The target is a DUF1904 family protein from Clostridium botulinum.

Target sequence: MKLSIKRISRTFTSEQYNIFCDSVSGLVGSMDVHICSKNIIVRLILFHDIDKIYEVSSIKEYICIFLEELAEEKEIILDIITGKGIGIFSSKTDCMLPSE

Starting nanobody, numbered sequentially: QVQLVESGGGLVQPGGSLRLSCAASGIISRSYLMGWYRQAPGKQRELVARSGRFLPPTYADSVKGRFTISRDNDKSTVYLQMNSLKPEDTAVYYCNILFYSRDENTFEESWGQGTQVTVSS

Predicted starting complex, target first:
């Protein structure tokens, strides 16, 4: 399993990442990171049933290794969810943006 | 580049013990996963045990209760204590390290050259 993690956005207290894998075409996960005073709170959404191709324990290990340098000594709270994207909406255009 | 040096393999009788060690050098990351895989002739390489910072050690079902992985983070070294060895444990044992490379923006994996473990009466 070769994961690639690309940062999409960053604020003073948050980061968003897209996750790719060599075995699956396209986006296989999305990860939101919130940096708090004592912990970092992370939501990882997995797509394309990637958790049925790879063990969740293995995915968690890769993600934790990546997060540890960001977290430093802070506790990592990782919430892992499977899901499907429905679409992207922009309030400015009042229409659905391409999700692909 | 990370380099791995294994030691401790050899020939042992059934029921005997061996202790493998693997020292890593050139690690840039403070967060890494180290472990042991094995490959018997004609079979695929399989996980034996691995250890990281946040998770309890992981063991293959076939070695639970007999093998113990331990880690010395100060020396970047992992050990595998192998007790109650059986002929089916005969394999080449490989050390493995996994870490995130900031320079490459990807996970890097390195393997040792392997150490032979032979369990034979």
């Amino acid at each position: 399993m070769k994961l690639s993690i690309k940062r999409i956005s960053r604020t003073f207290t948050s980061e968003q990442y897209n996750i790719f894998c060599d075995s699956v075409s396209g986006l296989v996960g999305s990860m939101d990171v919130h940096i708090c005073s004592k912990n970092i709170i992370v939501r990882l959404i997995l797509f394309h049933d990637i958790d049925k191709i790879y063990e969740v324990s293995s995915i968690k290990e890769y993600i934790c290794i990546f997060l540890e340098e960001l977290a430093e000594e802070k506790e990592i709270i990782l919430d892992i969810i499977t899901g499907k994207g429905i679409g992207i909406f922009s309030s400015k255009t009042d229409c659905m943006l391409p999700s692909e | 580049q990370v380099q791995l040096v294994e030691s401790g393999g050899g020939l042992v009788q059934p029921g005997g013990s061996l202790r493998l060690s693997c020292a890593a050098s050139g690690i840039i990351s403070r967060s890494y996963l180290m472990g042991w895989y094995r490959q018997a002739p004609g079979k695929q390489r399989e996980l034996v045990a691995r250890s990281g910072r946040f998770l309890p050690p992981t063991y293959a079902d076939s070695v639970k209760g007999r093998f113990t992985i331990s880690r010395d983070n100060d020396k970047s070294t992992v050990y595998l204590q192998m007790n109650s060895l059986k002929p089916e444990d005969t394999a080449v044992y490989y050390c493995n390290i996994l870490f995130y490379s900031r320079d490459e923006n990807t996970f890097e994996e390195s393997w040792g050259q392997g150490t032979q473990v032979t369990v034979s009466s």

All structures and effects described here are computational predictions, not experimental measurements.

## Variant 1

The nanobody's CDR3 receives arginine in place of Leu98, which contacts target Tyr62 and Ile65, and phenylalanine in place of Tyr100, which contacts target Phe66. Predicted affinity decreases relative to the starting sequence, which remains the working design. Arg98 forms a salt bridge with target Glu61 but loses Ile65, while Phe100 adds target Ile5. The salt bridge may not repay the lost hydrophobic contact.

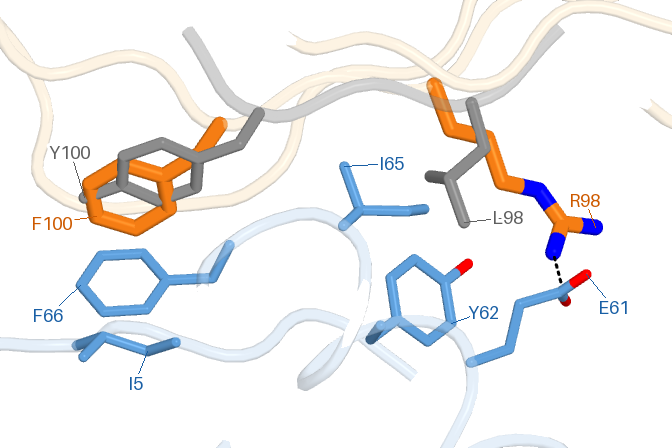
Arg98 and Phe100 near target Ile5, Glu61, Tyr62, Ile65 and Phe66, with old side chains gray, new ones orange and target residues blue. Here and below, any dashes link polar atoms that lie close in one sampled model; the text counts only contacts that most of the models share.

## Variant 2

Tyrosine stands in place of Arg102, which bonds to target Glu69 and the Phe66 backbone, and histidine in place of Asn105, which grazes target Ser4 and Ile5. Compared with the working design, this pair is predicted to reduce affinity and is dropped. Tyr102 rests against Phe66, and the His105 backbone hydrogen-bonds to Ser4. Losing arginine's polar bonds plausibly contributes.

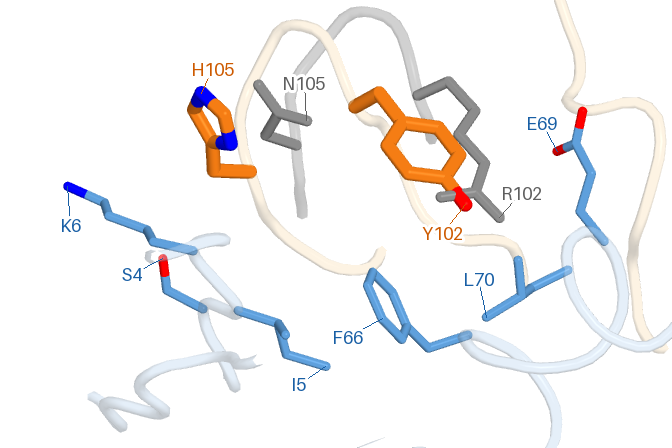
Tyr102 and His105 near target Ser4, Ile5, Phe66 and Glu69.

## Variant 3

Glycine in place of Thr58 and aspartate in place of Thr106 alter residues that only brush target Glu61 and Leu3, respectively. Modelled binding is essentially unaffected, and neither is kept. Gly58 has no stable partner, and Asp106 pairs with target Lys2. Such a peripheral salt bridge may add little because water competes for both charges.

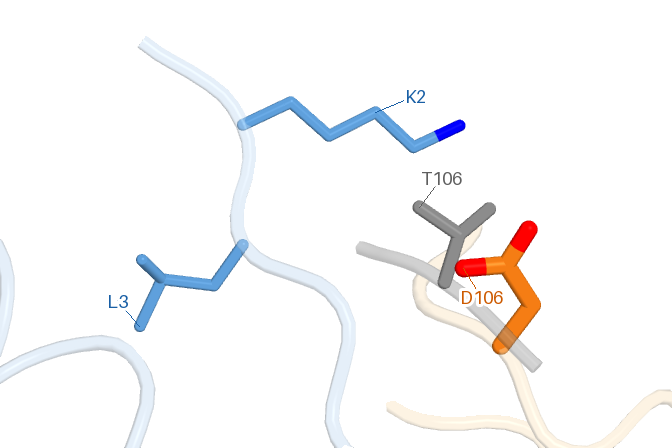
Asp106 near target Lys2 and Leu3.

## Variant 4

This variant carries tyrosine in place of Phe99, which grazes target Ile65, and phenylalanine in place of Tyr100, beside target Phe66. Under these replacements, predicted binding is about the same, so the working design stands. Tyr99 stays marginal, while Phe100 reaches target Ile5 and binder Asn105 bonds to that strand. Lost contacts from binder Ser31 and Leu55 may offset these gains.

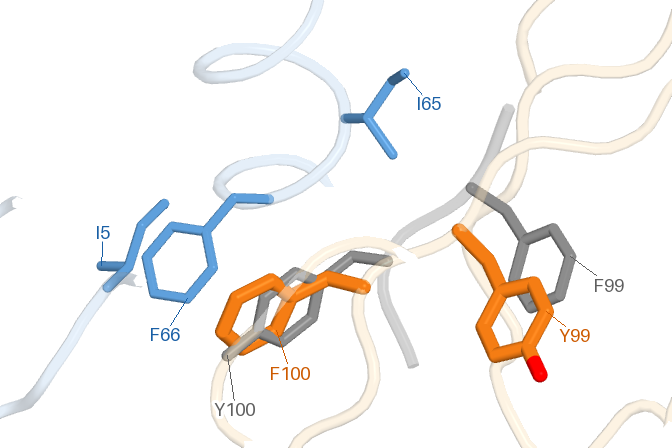
Tyr99 and Phe100 near target Ile5, Ile65 and Phe66.

## Variant 5

Arginine in place of Leu55 changes a CDR2 contact with target Glu61, and tryptophan in place of Thr106 enlarges a residue skimming target Leu3. The variant shows reduced predicted binding and is discarded. Arg55 moves to a salt bridge with target Glu68, and Trp106 spreads over target Lys2, Leu3, Ser4 and Asp22. These added contacts leave the decline unexplained.

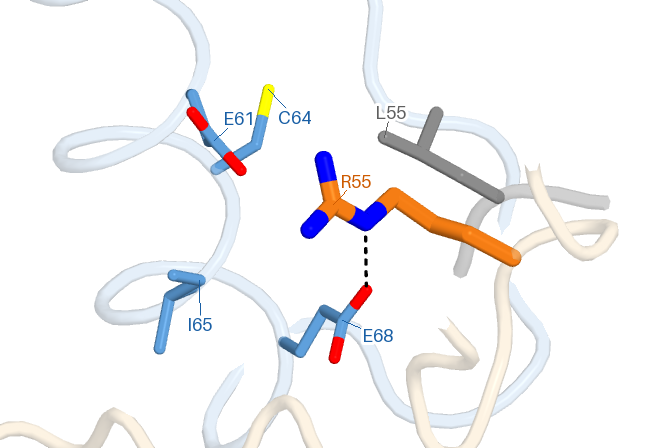
Arg55 near target Glu61, Cys64, Ile65 and Glu68, with the old binder superposed on the new pose.

## Variant 6

CDR3 takes arginine in place of Leu98, tyrosine in place of Phe99 and tyrosine in place of Arg102. The original residues meet the target helix at Tyr62, Ile65, Phe66 and Glu69. Predicted affinity decreases sharply, and nothing is retained. No reliable pose emerges, although weakening a hydrophobic contact and removing a salt bridge together could account for the loss.

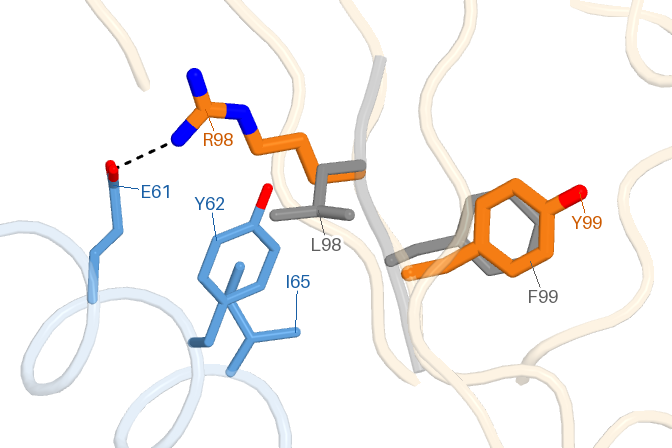
Arg98 and Tyr99 with target Glu61, Tyr62 and Ile65.

## Variant 7

The replacements are isoleucine in place of Phe99, asparagine in place of Tyr100 and histidine in place of Arg102, where the old residues face target Ile65, Phe66 and Glu69. They are predicted to reduce affinity greatly and are dropped. The complex is too uncertain to assign contacts, but small, polar asparagine seems a poor partner for Phe66.

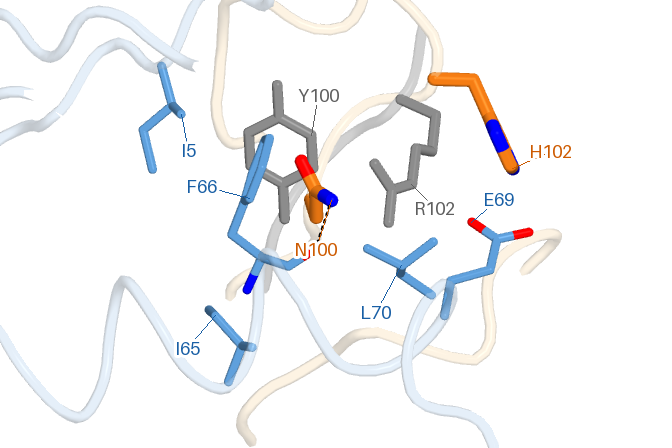
Asn100 and His102 with target Ile5, Phe66 and Glu69.

## Variant 8

Proline in place of Tyr100 removes the ring beside target Phe66, and valine in place of Phe107 shortens a side chain touching target Leu3, Ile5, Tyr62 and Ile65. Modelled binding suffers severely, and neither is adopted. The nanobody cannot be placed reliably. The smaller residues probably cover this hydrophobic patch poorly, and proline may also distort the loop.

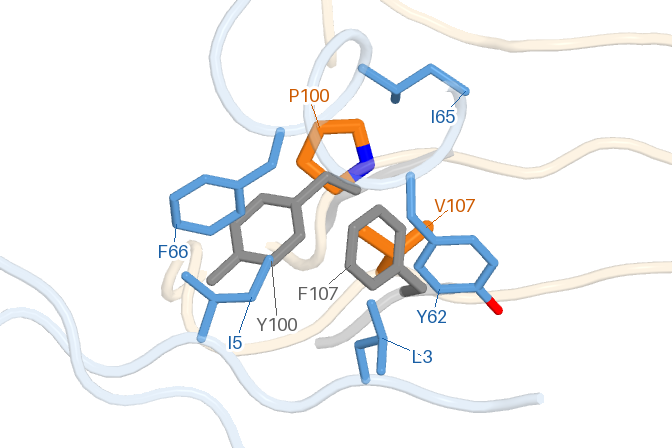
Pro100 and Val107 with target Leu3, Ile5, Tyr62 and Phe66.

## Variant 9

Isoleucine in place of Arg30 in CDR1 accompanies isoleucine in place of Phe99 and arginine in place of Tyr100. The first two originals graze target Glu69 and Ile65, and the third contacts Phe66. Under this combination, predicted binding is far worse, so it is set aside. No dependable pose results, though a charge beside Phe66 is one plausible cost.

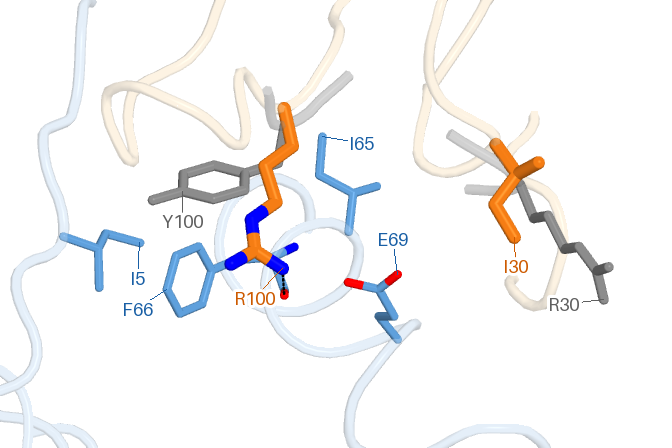
Ile30 and Arg100 with target Ile65, Phe66 and Glu69.

## Variant 10

Histidine in place of Leu98 and isoleucine in place of Tyr100 alter the contacts with target Tyr62, Ile65 and Phe66. The variant shows greatly reduced predicted binding and is discarded. Its placement is uncertain. Histidine's polarity may suit the patch poorly, and isoleucine may lack the reach of an aromatic ring.

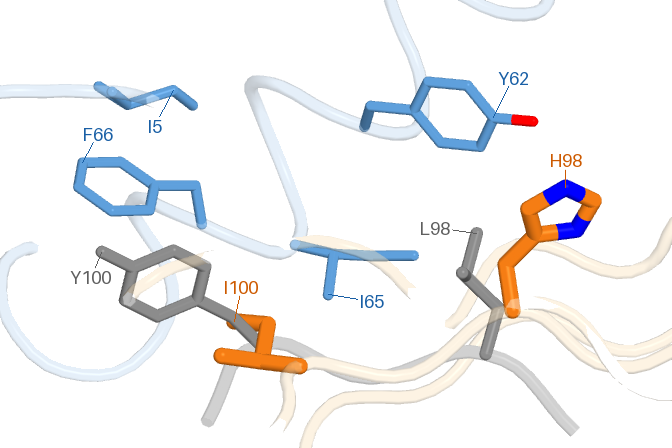
His98 and Ile100 with target Tyr62, Ile65 and Phe66.

## Variant 11

Serine in place of Phe54, which lies against target Glu68, joins arginine in place of Leu98, which touches target Tyr62 and Ile65. Predicted affinity decreases, and the working design is unchanged. Ser54 hydrogen-bonds to Glu68, while Arg98 bonds to Tyr62 but again loses Ile65. The parallel with variant 1 points to Arg98 as the likelier cost.

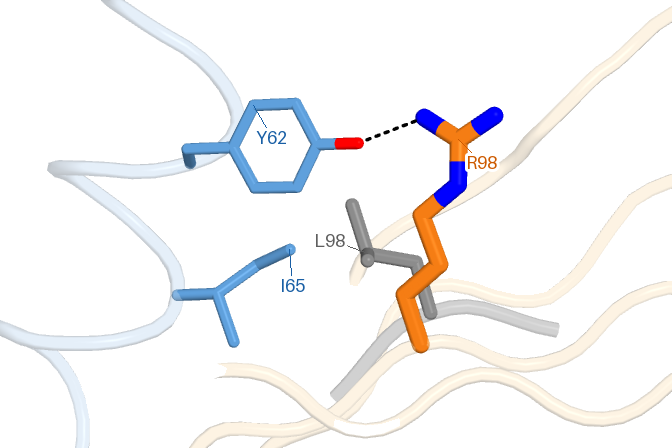
Arg98 near target Tyr62 and Ile65.

## Variant 12

CDR3 carries asparagine in place of Tyr100, leucine in place of Arg102 and methionine in place of Phe107. The originals span the target from Leu3 and Ile5 to Phe66 and Glu69. The set is predicted to reduce affinity steeply and is dropped. No trustworthy complex emerges, perhaps because the rings and the charge disappear together.

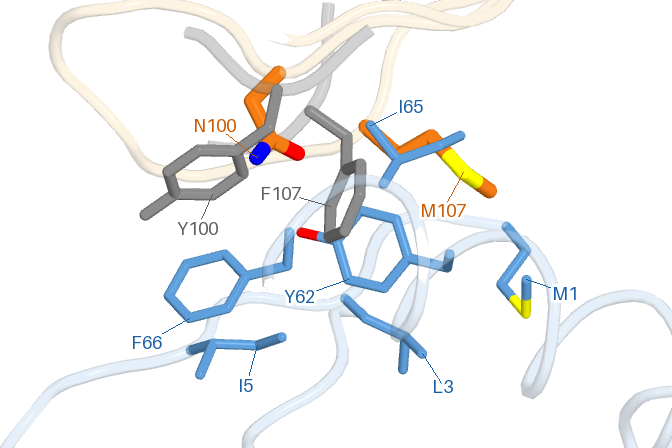
Asn100 and Met107 with target Leu3, Ile5, Tyr62 and Phe66.

## Variant 13

Tyrosine in place of Phe99, isoleucine in place of Tyr100 and lysine in place of Phe107 change residues facing target Leu3, Ile5, Tyr62, Ile65 and Phe66. Modelled binding suffers heavily, and none is kept. The pose is unresolved, but burying lysine's charge among these nonpolar side chains would probably be costly.

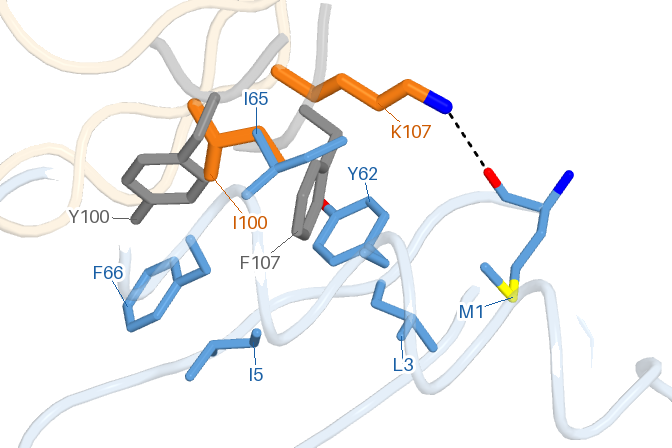
Ile100 and Lys107 with target Leu3, Ile5, Tyr62 and Phe66.

## Variant 14

This variant has tyrosine in place of Ser31, which contacts target Ile65 and Glu68; leucine in place of Arg50, which bonds to target Ser58 and Glu61; and leucine in place of Phe99, which grazes Ile65. Under these replacements, predicted binding is worse, and they are dropped. The nanobody shifts. Tyr31 still reaches Ile65 and Glu68, Leu50 rests on target Ser57 and Ser58, and Leu99 disengages. The lost Glu61 salt bridge and loosened CDR3 packing may both contribute.

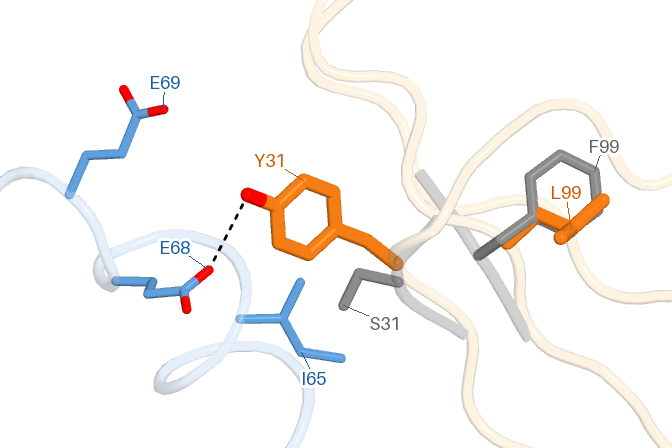
Tyr31 and Leu99 with target Ile65, Glu68 and Glu69, with the old binder superposed on the new pose.

## Variant 15

Asparagine in place of Ser29 alters a hydrogen-bond partner of target Glu69, and serine in place of Leu55 alters a contact with target Glu61. The variant shows essentially unchanged predicted binding and is not adopted. Asn29 lies against Glu69, and Ser55 hydrogen-bonds to target Lys60 and Glu61. These bonds may balance the salt bridges lost from binder Arg50 and Arg102.

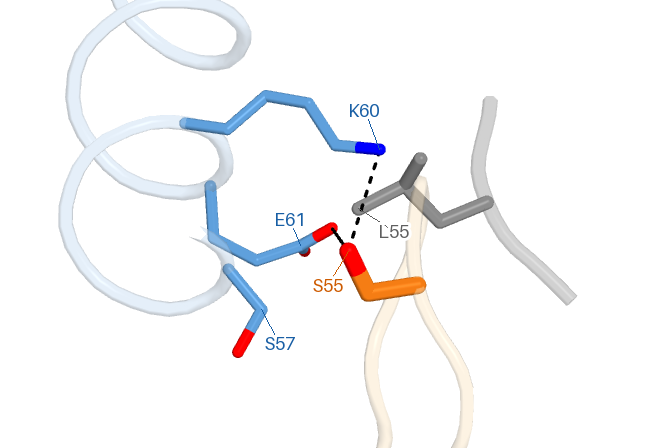
Ser55 near target Ser57, Lys60 and Glu61.

## Variant 16

Arginine in place of Ser31, next to target Ile65 and Glu68, comes with leucine in place of Tyr100 and lysine in place of Arg102, which engage target Phe66 and Glu69. Predicted affinity decreases, and the working design stays. In a shifted pose, Arg31 takes over the Glu69 salt bridge, Leu100 only skims Phe66, and Lys102 has no lasting contact. The new CDR1 bonds apparently cannot compensate for a weaker CDR3 grip.

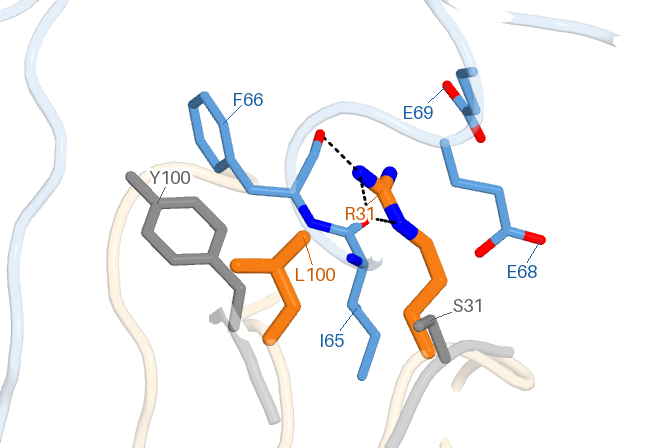
Arg31 and Leu100 with target Ile65, Phe66, Glu68 and Glu69, with the old binder superposed on the new pose.

## Variant 17

Lysine in place of Ser31 and tyrosine in place of Leu55 enlarge residues that meet target Ile65 and Glu68, and Glu61, respectively. The pair is predicted to reduce affinity greatly and is discarded. No credible pose is available to explain this, although crowding at position 31 would fit variants 14 and 16.

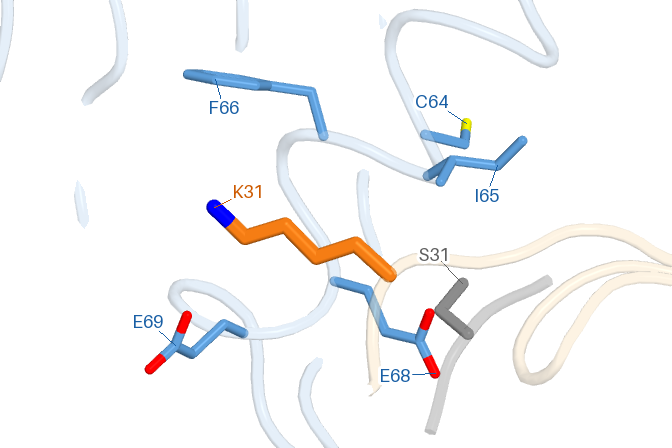
Lys31 with target Ile65, Glu68 and Glu69.

## Variant 18

Serine in place of Phe54, against target Glu68, is combined with phenylalanine in place of Tyr100, against target Phe66. Modelled binding improves, and both enter the working design. Ser54 hydrogen-bonds to Glu68 through side chain and backbone, Phe100 touches both Phe66 and target Ile5, and the binder's Asn105 backbone bonds to target Ser4 and Ile5. Each replacement plausibly matches its surroundings better, one polar and one hydrophobic, though neither is tested alone. Both appear earlier alongside Arg98, which may have masked a benefit.

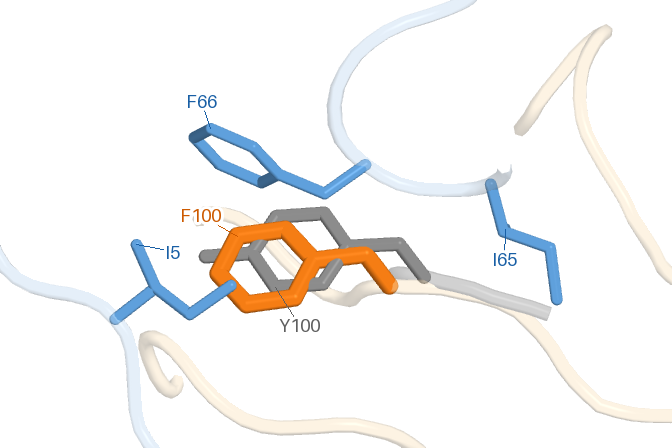
Phe100 near target Ile5, Ile65 and Phe66.

## Variant 19

The updated working design receives lysine in place of Arg50, phenylalanine in place of Leu55 and tryptophan in place of Phe107. Arg50 pairs with target Glu61, Leu55 touches Glu61 and Cys64, and Phe107 contacts target Leu3, Ile5, Tyr62 and Ile65. Under these replacements, predicted binding is better, and all are carried forward. Lys50 keeps the salt bridge, and Phe55 keeps leucine's partners. Trp107 gives up Ile65 but adds target Ser4, Phe66 and a hydrogen bond to the Tyr62 backbone. Binder Arg53 gains a salt bridge with target Glu73, and Asn105 trades its backbone bonds for a side-chain bond to Ile5. Tryptophan's broader ring and hydrogen-bond donor offer a plausible explanation, but its contribution is not isolated.

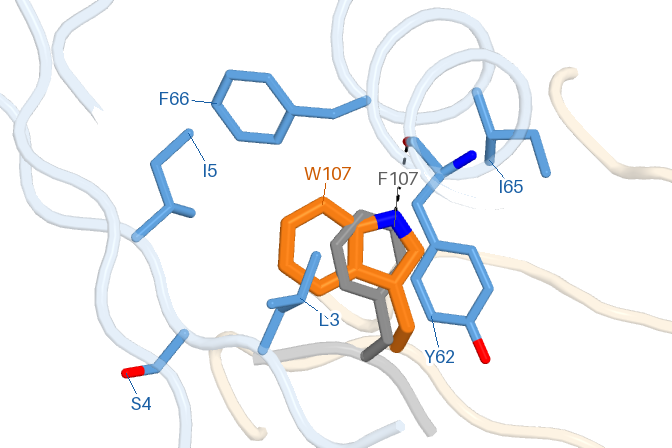
Trp107 near target Leu3, Ser4, Ile5, Tyr62, Ile65 and Phe66.

## The resulting design

Variant 19 is the best overall, combining Lys50, Ser54, Phe55, Phe100 and Trp107. Its predicted binding is far better than that of the starting nanobody, with moderate confidence in the modelled interface.

Final sequence: QVQLVESGGGLVQPGGSLRLSCAASGIISRSYLMGWYRQAPGKQRELVAKSGRSFPPTYADSVKGRFTISRDNDKSTVYLQMNSLKPEDTAVYYCNILFFSRDENTWEESWGQGTQVTVSS

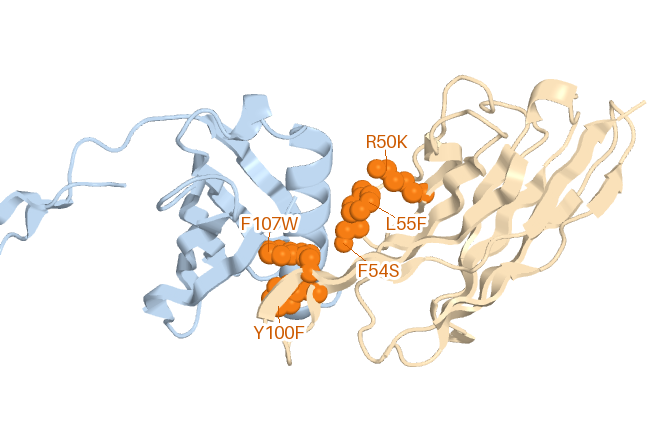
The whole final complex, with the target pale blue, the binder pale orange and side chains that differ from the start as orange spheres.

The predictions favor hydrophobic coverage of the patch formed by target strand residues Leu3 and Ile5 and helix residues Tyr62, Ile65 and Phe66. In the binder, this means leucine at 98 and aromatic rings at 100 and 107, supported by Leu33 against Ile65.

Along the target's acidic helix, they favor positive charges and hydrogen-bond donors: binder Lys50 for Glu61, serines at 31 and 54 for Glu68, Arg102 for Glu69, and Arg53 for Glu73 in the adjoining loop. Binder Phe55 covers target Glu61 and Cys64, although other chemistry may be tolerated there.

Because the replacements come in groups, the cautions are inferences. The predictions disfavor arginine or histidine at binder position 98, nonaromatic residues at 100 or 107, long or bulky side chains at 31, and replacing Arg102. Variants with extra peripheral contacts from position 106 bring no predicted gain.